# Mutating an antibody Fv against a bacterial DUF302 domain-containing protein

The target, a bacterial DUF302 domain-containing protein: MTIAKVEVARFSLTSSKPFDAVVATLRSAIGQPDMIEFFRATRATNNFRDLERVVQSGLGRTGLMLFAEFDLGDILRRETGSETPKIMRFVVGNPLIMKEMVKHVPDAGSYAPVTILIDERPDGVHLSYDQMESYLLPYASAEALAIARDLDAGVTTVMRECAGLKHSDDAARPQE

The starting antibody Fv: VH: QITLKESGPTLVKPTQTLTLTCTFSGFSIFYLSIESSWIRQPPGKALEWLASISLIHLKHYNPSLKSRLTVTKDTSKNQVVLTMTNMDPVDTATYYCARFDKVAFDYWGQGTLVTVSS VL: DIQMTQSPSSLSTSVGDRVTITCRASQDISKYLAWYQQKPGKAPKLLIYDATKLQSGVASRFSGSGSGTDFTFTISSLQPEDVATYFCQQDYSYPWTFGQGTKLEIK

Here is the predicted structure of the unmutated complex.
């Protein structure tokens, strides 16, 4: 038995857009296949090109797809009878990217697919994402780290789009 | 409107290194599913695929030329760069960049003729 | 490497004629074949993907058929603007490879 500590870097944004508008932008940016049919289709393939094509058909315009979503706020709102809080966890990824990290660092399979958390607070709508690069730093794989950095760039680009921000906007800051 | 444009030298001497740049407009190479390729065509001959690169730096090279080719990208400039070492007169061709969007090469640059001679 | 062999290498025919071009792969490539049109001095233009599917904006007189190793490209009624060289290309596995082309002319 071993216990290791991993230092995680969290990318965070705050948006002045309404919660539902932020979520709608995310849904428009990523693929939302029926996951039962998706896994059935992948199991039916008998070569990599066919498998690759099934995955690609599930991706959205940003190269990501939704694996699961959790309305965490629903449970809280039902307990209190309140209209707040609004909290959604989105599990997103791309199996064709995940495989490139896992071939060098199998433990990357515990960190992918990734989470985007979107929640409503008094100061606006927050979006957060734990950077894959930070999870993979302890493994010292240059190959896996290069892929993780590109995944992080792709995910954070989607998050900026959801928040109504551009690449050049200074609003995207590390959480302090 | 999606466009691709090749830029670089049109005349190269034997043994020199060729560097070509492909600049993309009208879409982002930050999209994780897009792949860019370099393809050449010697005058009057067939197209030859050279190399591909995706956002995640997944690269593929034509094995017959692999020792001479390097493909890289600069996402801040929306550019892909091909480097080909030890040029020879037989490498005289029109060089294209093209986008592979899941199923086929749907967008091509206009091409740039590279002549290799003394 | 997967070799793509086209036939014929050139073809001369009349406006309104049916044109058929074949492409043979050296191994089974399933449906992963595309057809391109290239006019002199221009980049290739995608016509057909996945062996049979017409690219958006391409005239319906162009069609493709086949799977596995034998593929056919057809122009149902040749038009003057169809004078070009036509290439098949496989995307089943790397390295991606092209046929040598078929030059189409009007008599």
């Amino acid at each position: 038995m071993t216990i290791a500590k991993v230092e995680v870097a969290r990318f965070s944004l705050t948006s002045s857009k309404p919660f539902d508008a932020v979520v709608a932008t995310l849904r428009s940016a990523i693929g939302q296949p029926d996951m039962i049919e998706f896994f059935r289709a992948t199991r039916a393939t008998n070569n990599f090109r066919d498998l690759e094509r099934v995955v690609q058909s599930g991706l959205g315009r940003t190269g990501l797809m939704l694996f699961a979503e959790f309305d965490l706020g629903d449970i809280l709102r039902r307990e209190t009878g309140s209209e707040t809080p609004k909290i959604m966890r989105f599990v997103v990824g791309n199996p064709l990217i995940m495989k490139e990290m896992v071939k060098h660092v199998p433990d990357a399979g515990s960190y992918a697919p990734v989470t985007i958390l979107i929640d409503e607070r008094p100061d606006g709508v927050h979006l957060s994402y734990d950077q894959m690069e930070s999870y993979l730093l302890p493994y010292a794989s240059a190959e896996a780290l290069a892929i993780a950095r590109d995944l992080d760039a792709g995910v954070t680009t989607v998050m900026r789009e959801c928040a109504g921000l551009k690449h050049s906007d200074d609003a995207a800051r590390p959480q302090e | 409107q999606i466009t691709l444009k090749e830029s670089g030298p049109t005349l190269v001497k034997p043994t020199q290194t060729l560097t070509l740049t492909c600049t993309f407009s009208g879409f982002s190479i930050f999209y994780l599913s897009i792949e860019s390729s370099w393809i050449r065509q010697p005058p009057g001959k067939a197209l030859e695929w050279l190399a591909s690169i995706s956002l995640i730096h997944l690269k593929h090279y034509n094995p017959s030329l692999k020792s001479r080719l390097t493909v890289t990208k600069d996402t801040s400039k929306n550019q892909v760069v091909l480097t080909m070492t030890n040029m020879d007169p037989v490498d005289t061709a029109t060089y294209y960049c093209a986008r592979f969007d899941k199923v086929a090469f749907d967008y091509w640059g206009q091409g740039t003729l590279v002549t290799v001679s003394s | 490497d997967i070799q793509m062999t086209q036939s014929p290498s050139s073809l001369s025919t009349s406006v309104g004629d049916r044109v058929t071009i074949t492409c043979r792969a050296s191994q089974d490539i399933s449906k992963y074949l595309a057809w391109y049109q290239q006019k002199p001095g221009k980049a290739p233009k995608l016509l057909i993907y996945d062996a049979t599917k017409l690219q958006s904006g391409v005239a319906s007189r162009f069609s493709g058929s086949g799977s596995g190793t034998d593929f056919t490209f057809t122009i149902s009624s040749l038009q003057p603007e169809d004078v070009a060289t036509y290439f098949c290309q496989q995307d089943y596995s790397y390295p991606w490879t092209f046929g040598q082309g078929t030059k189409l002319e009007i008599k």

The site combines helices with a loop running from Leu59 to Leu64. Antibody residues carry H: (heavy chain) or L: (light chain), target residues have no prefix, and numbering is sequential along each chain.

In CDR-H1, H:Tyr31 and H:Leu32 lie along the target loop, while H:Ile56 and H:His57 of CDR-H2 meet the helical surface around Asp150. CDR-H3 and the light chain engage the helix bearing Arg49, Asp50, Arg53 and Gln56. All structures and binding effects here are a prediction model's presumably sensible estimates, and none has been measured.

## H:Ser33Phe and L:Tyr32Asp

What happens when the starting design takes H:Ser33Phe and L:Tyr32Asp together?

The pair is predicted to destabilize the complex severely. H:Ser33 originally grazes Leu59 and Gly63, while L:Tyr32 rests against Arg49, Asp50 and Arg53 and hydrogen-bonds to Asp50. The variant cannot be placed reliably on the target. Phenylalanine may crowd the loop, and aspartate may repel Asp50, but their effects cannot be separated. Neither is kept.

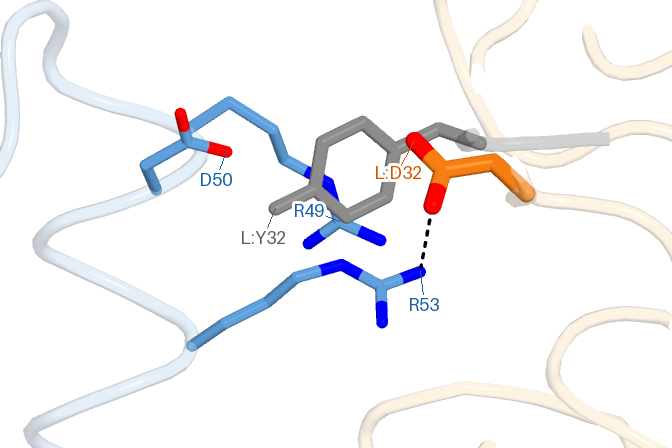
L:Tyr32Asp beside Arg49, Asp50 and Arg53, with the old side chain gray, the new one orange and target residues blue. Here and below, any dashes link polar atoms that lie close in one sampled model; the text goes by what most predictions agree on, which may be fewer bonds.

## H:Leu55Ala

How does trimming a CDR-H2 side chain with H:Leu55Ala affect the complex?

It is predicted to stabilize the complex greatly, and this variant becomes the current lead. Leucine and alanine each only brush Asp150, so direct contacts do not explain the gain. Elsewhere, H:Tyr31 settles against Thr157 and Glu161, L:Tyr92 gains a backbone hydrogen bond to Arg49, and L:Lys31 no longer sits close to the similarly charged Arg53. Removing bulk may let the antibody seat itself better.

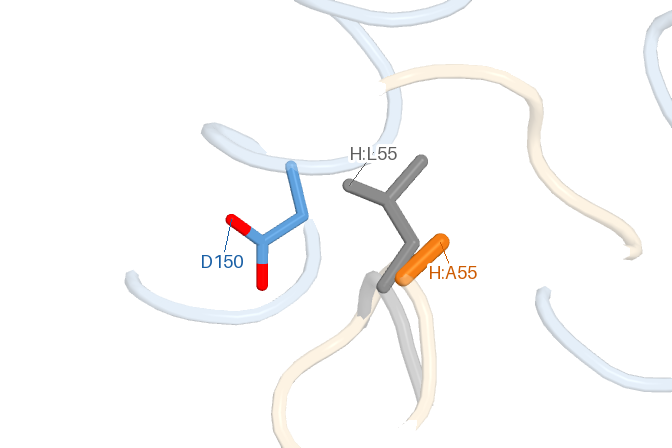
H:Leu55Ala next to Asp150.

## H:Ser33Asp and H:Ile56Leu

What follows from combining H:Ser33Asp with H:Ile56Leu?

Predicted stability falls, so the current lead stays. H:33 trades light contact with the target loop for a glancing touch on Gln56. H:56 keeps Ile97 but leaves Glu100, Ile147 and Asp150 for Leu64 and Gly154. The antibody shifts, and H:Tyr31 loses its hydrogen bond to Arg61 and its contact with Thr157. Either the new charge or the altered branching could be responsible.

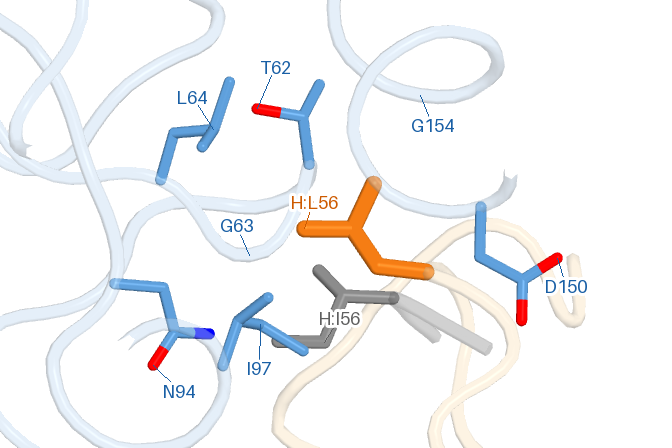
H:Ile56Leu near Leu64, Ile97, Asp150 and Gly154, with the old binder laid onto the new pose.

## H:Tyr31Lys

What does H:Tyr31Lys do at the target loop?

This mutation is predicted to destabilize the complex sharply and is dropped. Tyrosine hydrogen-bonds to Arg61 and Glu161 and lies against Thr62 and Thr157, whereas lysine merely skims Arg61. The antibody moves, and H:Leu32 loses its backbone bond with Thr62 and its contact with Leu64. A flexible positive side chain beside an arginine is probably a poor substitute for a ring that helps position CDR-H1.

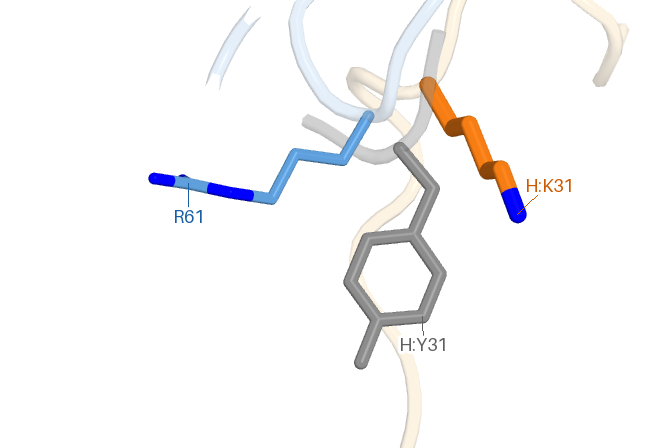
H:Tyr31Lys beside Arg61, with the old binder superimposed on the new pose.

## H:Leu58Arg

How does the complex respond to a new charge from H:Leu58Arg?

A large stabilization is predicted, and the mutation joins H:Leu55Ala in the current lead. Leucine at this CDR-H2 position touches Glu100 without complementing its charge. Arginine keeps the contact and adds a salt bridge, although it approaches the positive Lys103 and H:Ile56 loses contact with Glu100. A long, basic side chain plausibly suits this charged surface better than a hydrophobic one.

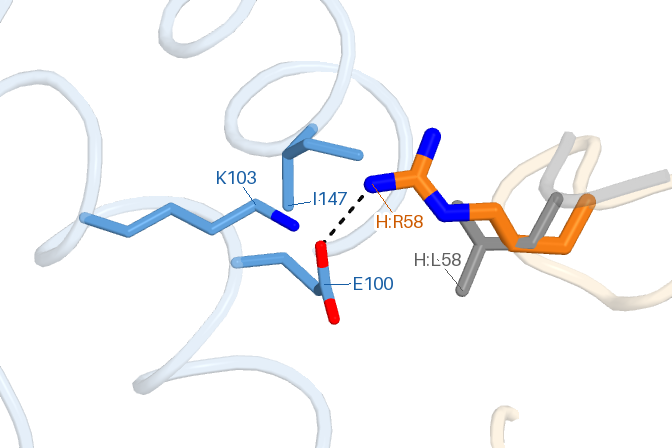
H:Leu58Arg with Glu100, Lys103 and Ile147.

## L:Tyr92Trp

Does the larger ring of L:Tyr92Trp make a difference?

Predicted stability is essentially unchanged, and tyrosine stays. Either residue at this CDR-L3 position leans on Arg49 and hydrogen-bonds to it through the backbone. The extra aromatic surface apparently finds nothing more to do.

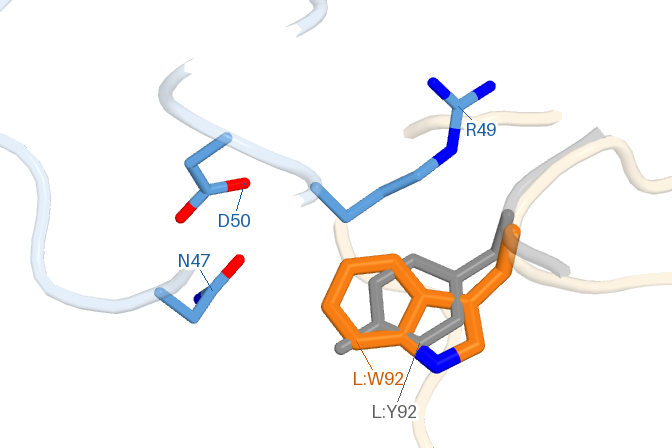
L:Tyr92Trp near Asn47, Arg49 and Asp50.

## H:Tyr31Phe

What is the effect of removing a hydroxyl with H:Tyr31Phe?

The mutation is predicted to destabilize the complex and is not retained. Phenylalanine preserves the ring contacts with Thr62 and Thr157 but cannot make tyrosine's hydrogen bonds to Arg61 and Glu161. The penalty is milder than with lysine, which suggests that ring and hydroxyl each contribute.

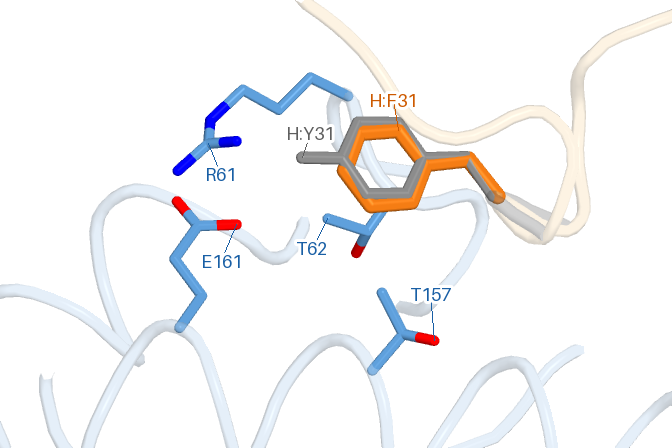
H:Tyr31Phe among Arg61, Thr62, Thr157 and Glu161.

## H:Leu32Ser

How does the current lead fare with H:Leu32Ser?

Severe destabilization is predicted, so leucine remains. Its side chain nestles among Gly63, Leu64, Ile97, Leu151 and Gly154, while its backbone hydrogen-bonds to that of Thr62. With serine, no dependable bound arrangement emerges. A small polar residue probably leaves this hydrophobic patch unfilled, removing an anchor for the loop.

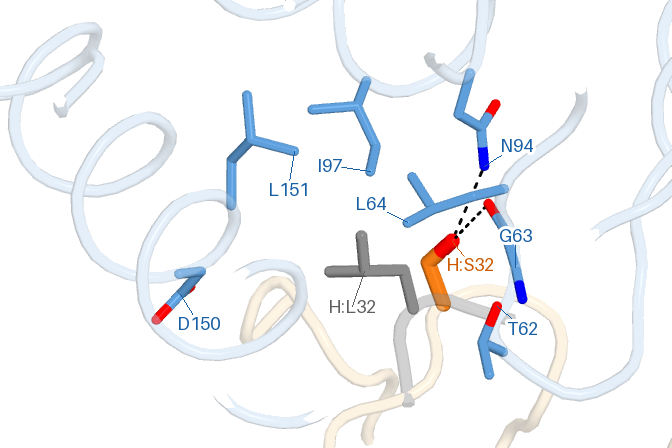
H:Leu32Ser amid Thr62, Gly63, Leu64, Ile97 and Leu151.

## L:Ser30Pro and L:Asp91Ser

What do L:Ser30Pro and L:Asp91Ser do in combination?

Together they are predicted to destabilize the complex, and both are set aside. Serine at L:91 keeps the backbone hydrogen bond to Arg49 but gives up aspartate's salt bridges with Arg49 and Arg53. Proline at L:30 loses a faint contact with Asp50, and H:Leu32 comes away from Ile97. Lost charge pairing is a likely cause, though proline may contribute.

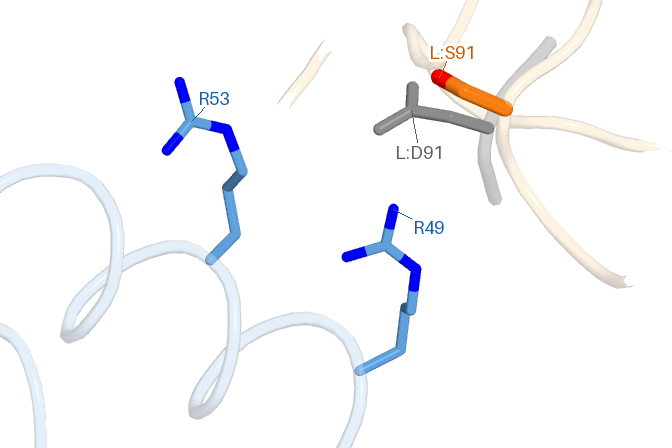
L:Asp91Ser facing Arg49 and Arg53.

## H:Ile56His

What happens when H:Ile56His puts an imidazole ring in CDR-H2?

The complex is predicted to become less stable, and isoleucine is kept. It spans Ile97, Ile147 and Asp150, while histidine retains only Ile97. Nearby, H:Arg58 loses its salt bridge with Glu100 and sits near Lys99 instead of Lys103. A flat, polar ring seems to fit this partly hydrophobic surface less well.

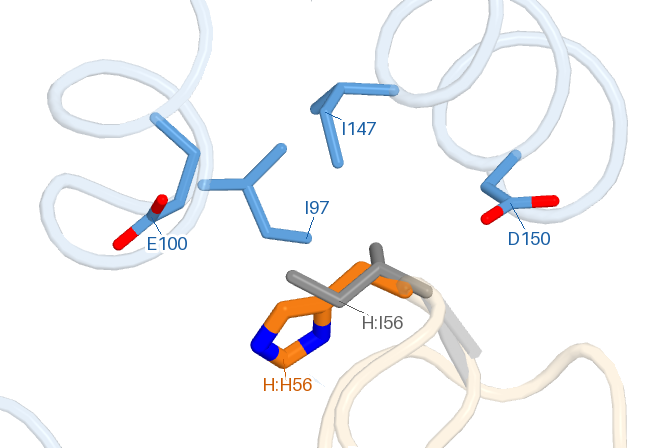
H:Ile56His with Ile97, Glu100, Ile147 and Asp150.

## H:Ser33Leu

How does H:Ser33Leu play out on its own?

It is predicted to destabilize the complex strongly, leaving the current lead in place. Serine skirts the loop from Leu59 to Gly63. Leucine makes similarly faint contacts, adding Gln56 and dropping Arg61, while H:Arg58 comes close to Lys99. These changes hardly explain so large a penalty. Perhaps CDR-H1 needs a small residue here to hold its shape.

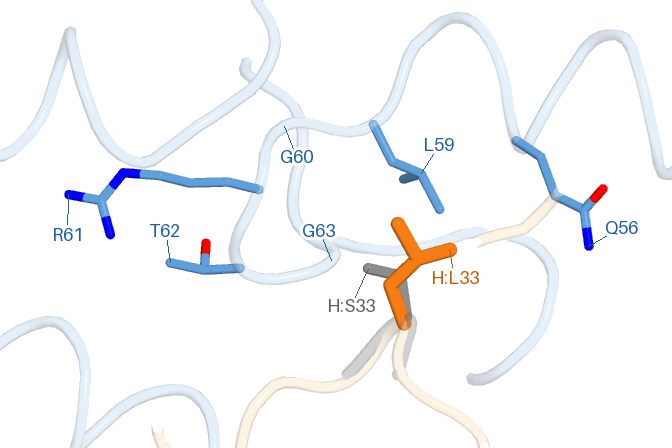
H:Ser33Leu beside Gln56 and the loop from Leu59 to Gly63.

## H:Arg58Lys

Does exchanging basic residues through H:Arg58Lys matter?

The exchange is predicted to be roughly neutral, so arginine stays. Lysine gives up the packing and salt bridge with Glu100 and lies near Lys99 rather than Lys103, while H:Ile56 regains contact with Glu100. That particular salt bridge therefore seems insufficient to explain arginine's advantage over leucine. General polarity or charge may matter more.

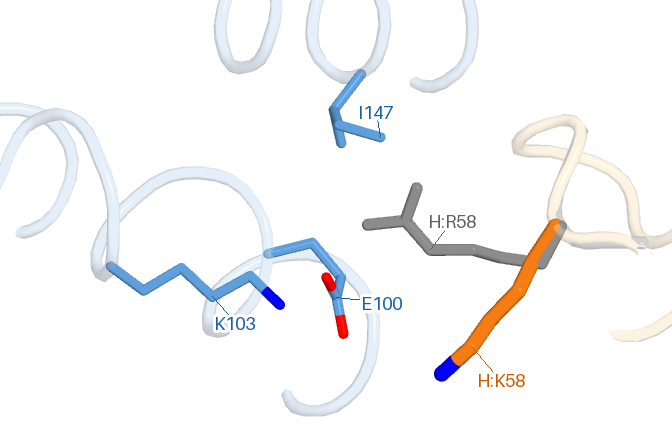
H:Arg58Lys near Glu100, Lys103 and Ile147.

## H:Arg58Lys and L:Tyr92Asp

What if H:Arg58Lys is accompanied by L:Tyr92Asp?

No appreciable change in stability is predicted, and neither is adopted. This time lysine keeps the salt bridge with Glu100, though it again lies near Lys99. Aspartate at L:92 loses the ring's contact with Arg49 but preserves the backbone hydrogen bond, which needs no particular side chain.

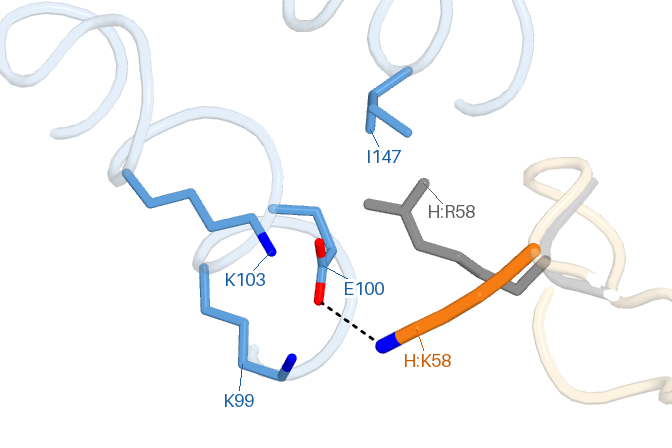
H:Arg58Lys with Lys99, Glu100, Lys103 and Ile147.

## H:Tyr31Lys and H:His57Lys

What results from pairing H:Tyr31Lys with H:His57Lys?

The combination is predicted to destabilize the complex greatly and is discarded. In the current lead, H:Tyr31 hydrogen-bonds to Arg61 and Glu161, and H:His57 to Asp150. The variant's placement is too uncertain to assign contacts. H:Tyr31Lys, already costly alone, could account for the result, so the effect of H:His57Lys remains unknown.

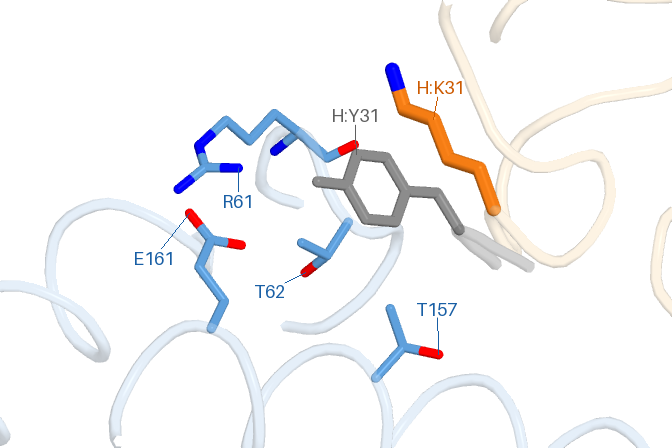
H:Tyr31Lys among Arg61, Thr62, Thr157 and Glu161.

## H:Phe30Ala and H:His57Ser

What comes of replacing rings with small side chains in H:Phe30Ala and H:His57Ser?

These mutations are predicted to stabilize the complex, and both enter the current lead. Phenylalanine rests on Ala153 and Thr157, whereas alanine only grazes them and Gly154. Serine preserves histidine's hydrogen bond to Asp150. Framework residue H:Lys73 gains a salt bridge with Asp150, although H:Ile56 loses Ile147. Smaller residues may give the lysine room to approach, but neither mutation can be credited alone.

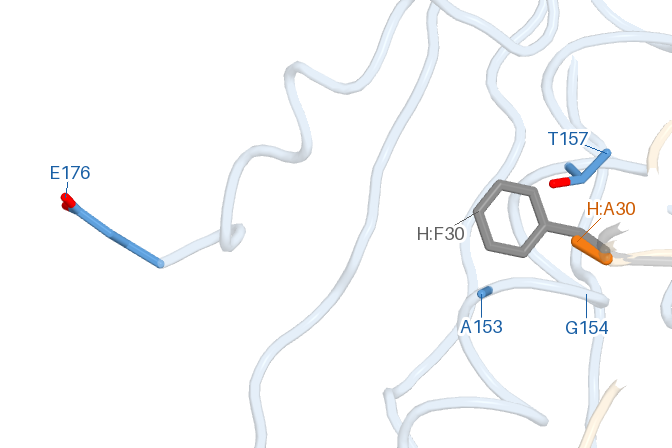
H:Phe30Ala near Ala153, Gly154 and Thr157.

## L:Tyr92Asp

How does L:Tyr92Asp behave by itself?

It is predicted to leave stability about where it is, and tyrosine is retained. Ring contact with Arg49 disappears while the backbone hydrogen bond persists. With tyrosine, tryptophan and aspartate faring alike, this position seems to act mainly through its backbone.

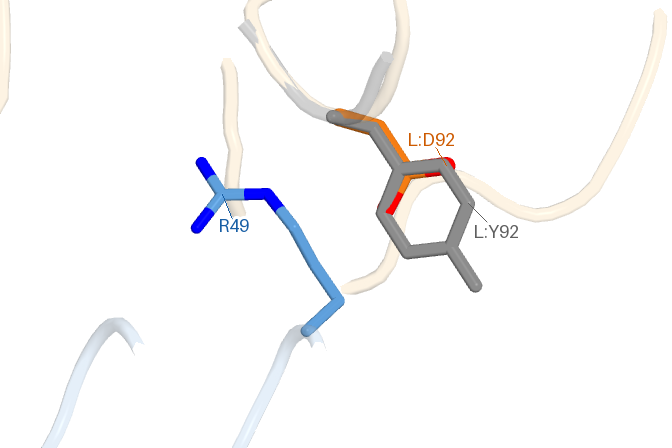
L:Tyr92Asp beside Arg49.

## The resulting design

The best variant carries H:Phe30Ala, H:Leu55Ala, H:His57Ser and H:Leu58Arg, and is predicted to form a much more stable complex than the starting design, with a confidently modelled interface.

Its sequence: VH: QITLKESGPTLVKPTQTLTLTCTFSGFSIAYLSIESSWIRQPPGKALEWLASISAISRKHYNPSLKSRLTVTKDTSKNQVVLTMTNMDPVDTATYYCARFDKVAFDYWGQGTLVTVSS VL: DIQMTQSPSSLSTSVGDRVTITCRASQDISKYLAWYQQKPGKAPKLLIYDATKLQSGVASRFSGSGSGTDFTFTISSLQPEDVATYFCQQDYSYPWTFGQGTKLEIK

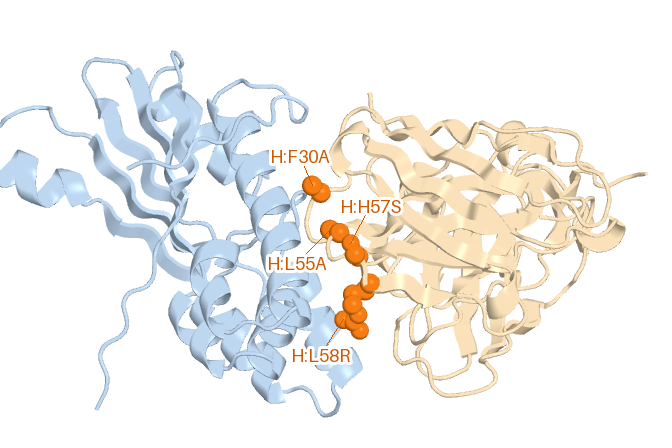
The whole final complex, with the target pale blue, the binder pale orange and side chains that differ from the start as orange spheres.

## What this target wants from a binder

The predictions favor a hydrophobic anchor at H:Leu32, set among Leu64, Ile97 and Leu151, next to a tyrosine at H:31 whose hydroxyl reaches Arg61 and Glu161. In CDR-H2, they favor isoleucine at H:56 against Ile97, a hydrogen-bonding residue at H:57 for Asp150, and arginine or lysine at H:58 near Glu100. Alanine is preferred to leucine at H:55, and alanine at H:30 is favored together with serine at H:57.

On the light chain, the favored designs keep L:Tyr32 against Arg49 and Arg53, with acidic partners for those arginines at L:Asp91 and L:Asp50. L:92 tolerates quite different side chains.

The predictions argue against making H:32 or H:56 polar, replacing the tyrosine at H:31, or enlarging H:Ser33. Removing the ring at L:32 or the charge at L:91 also looks risky, though that evidence comes only from paired mutations.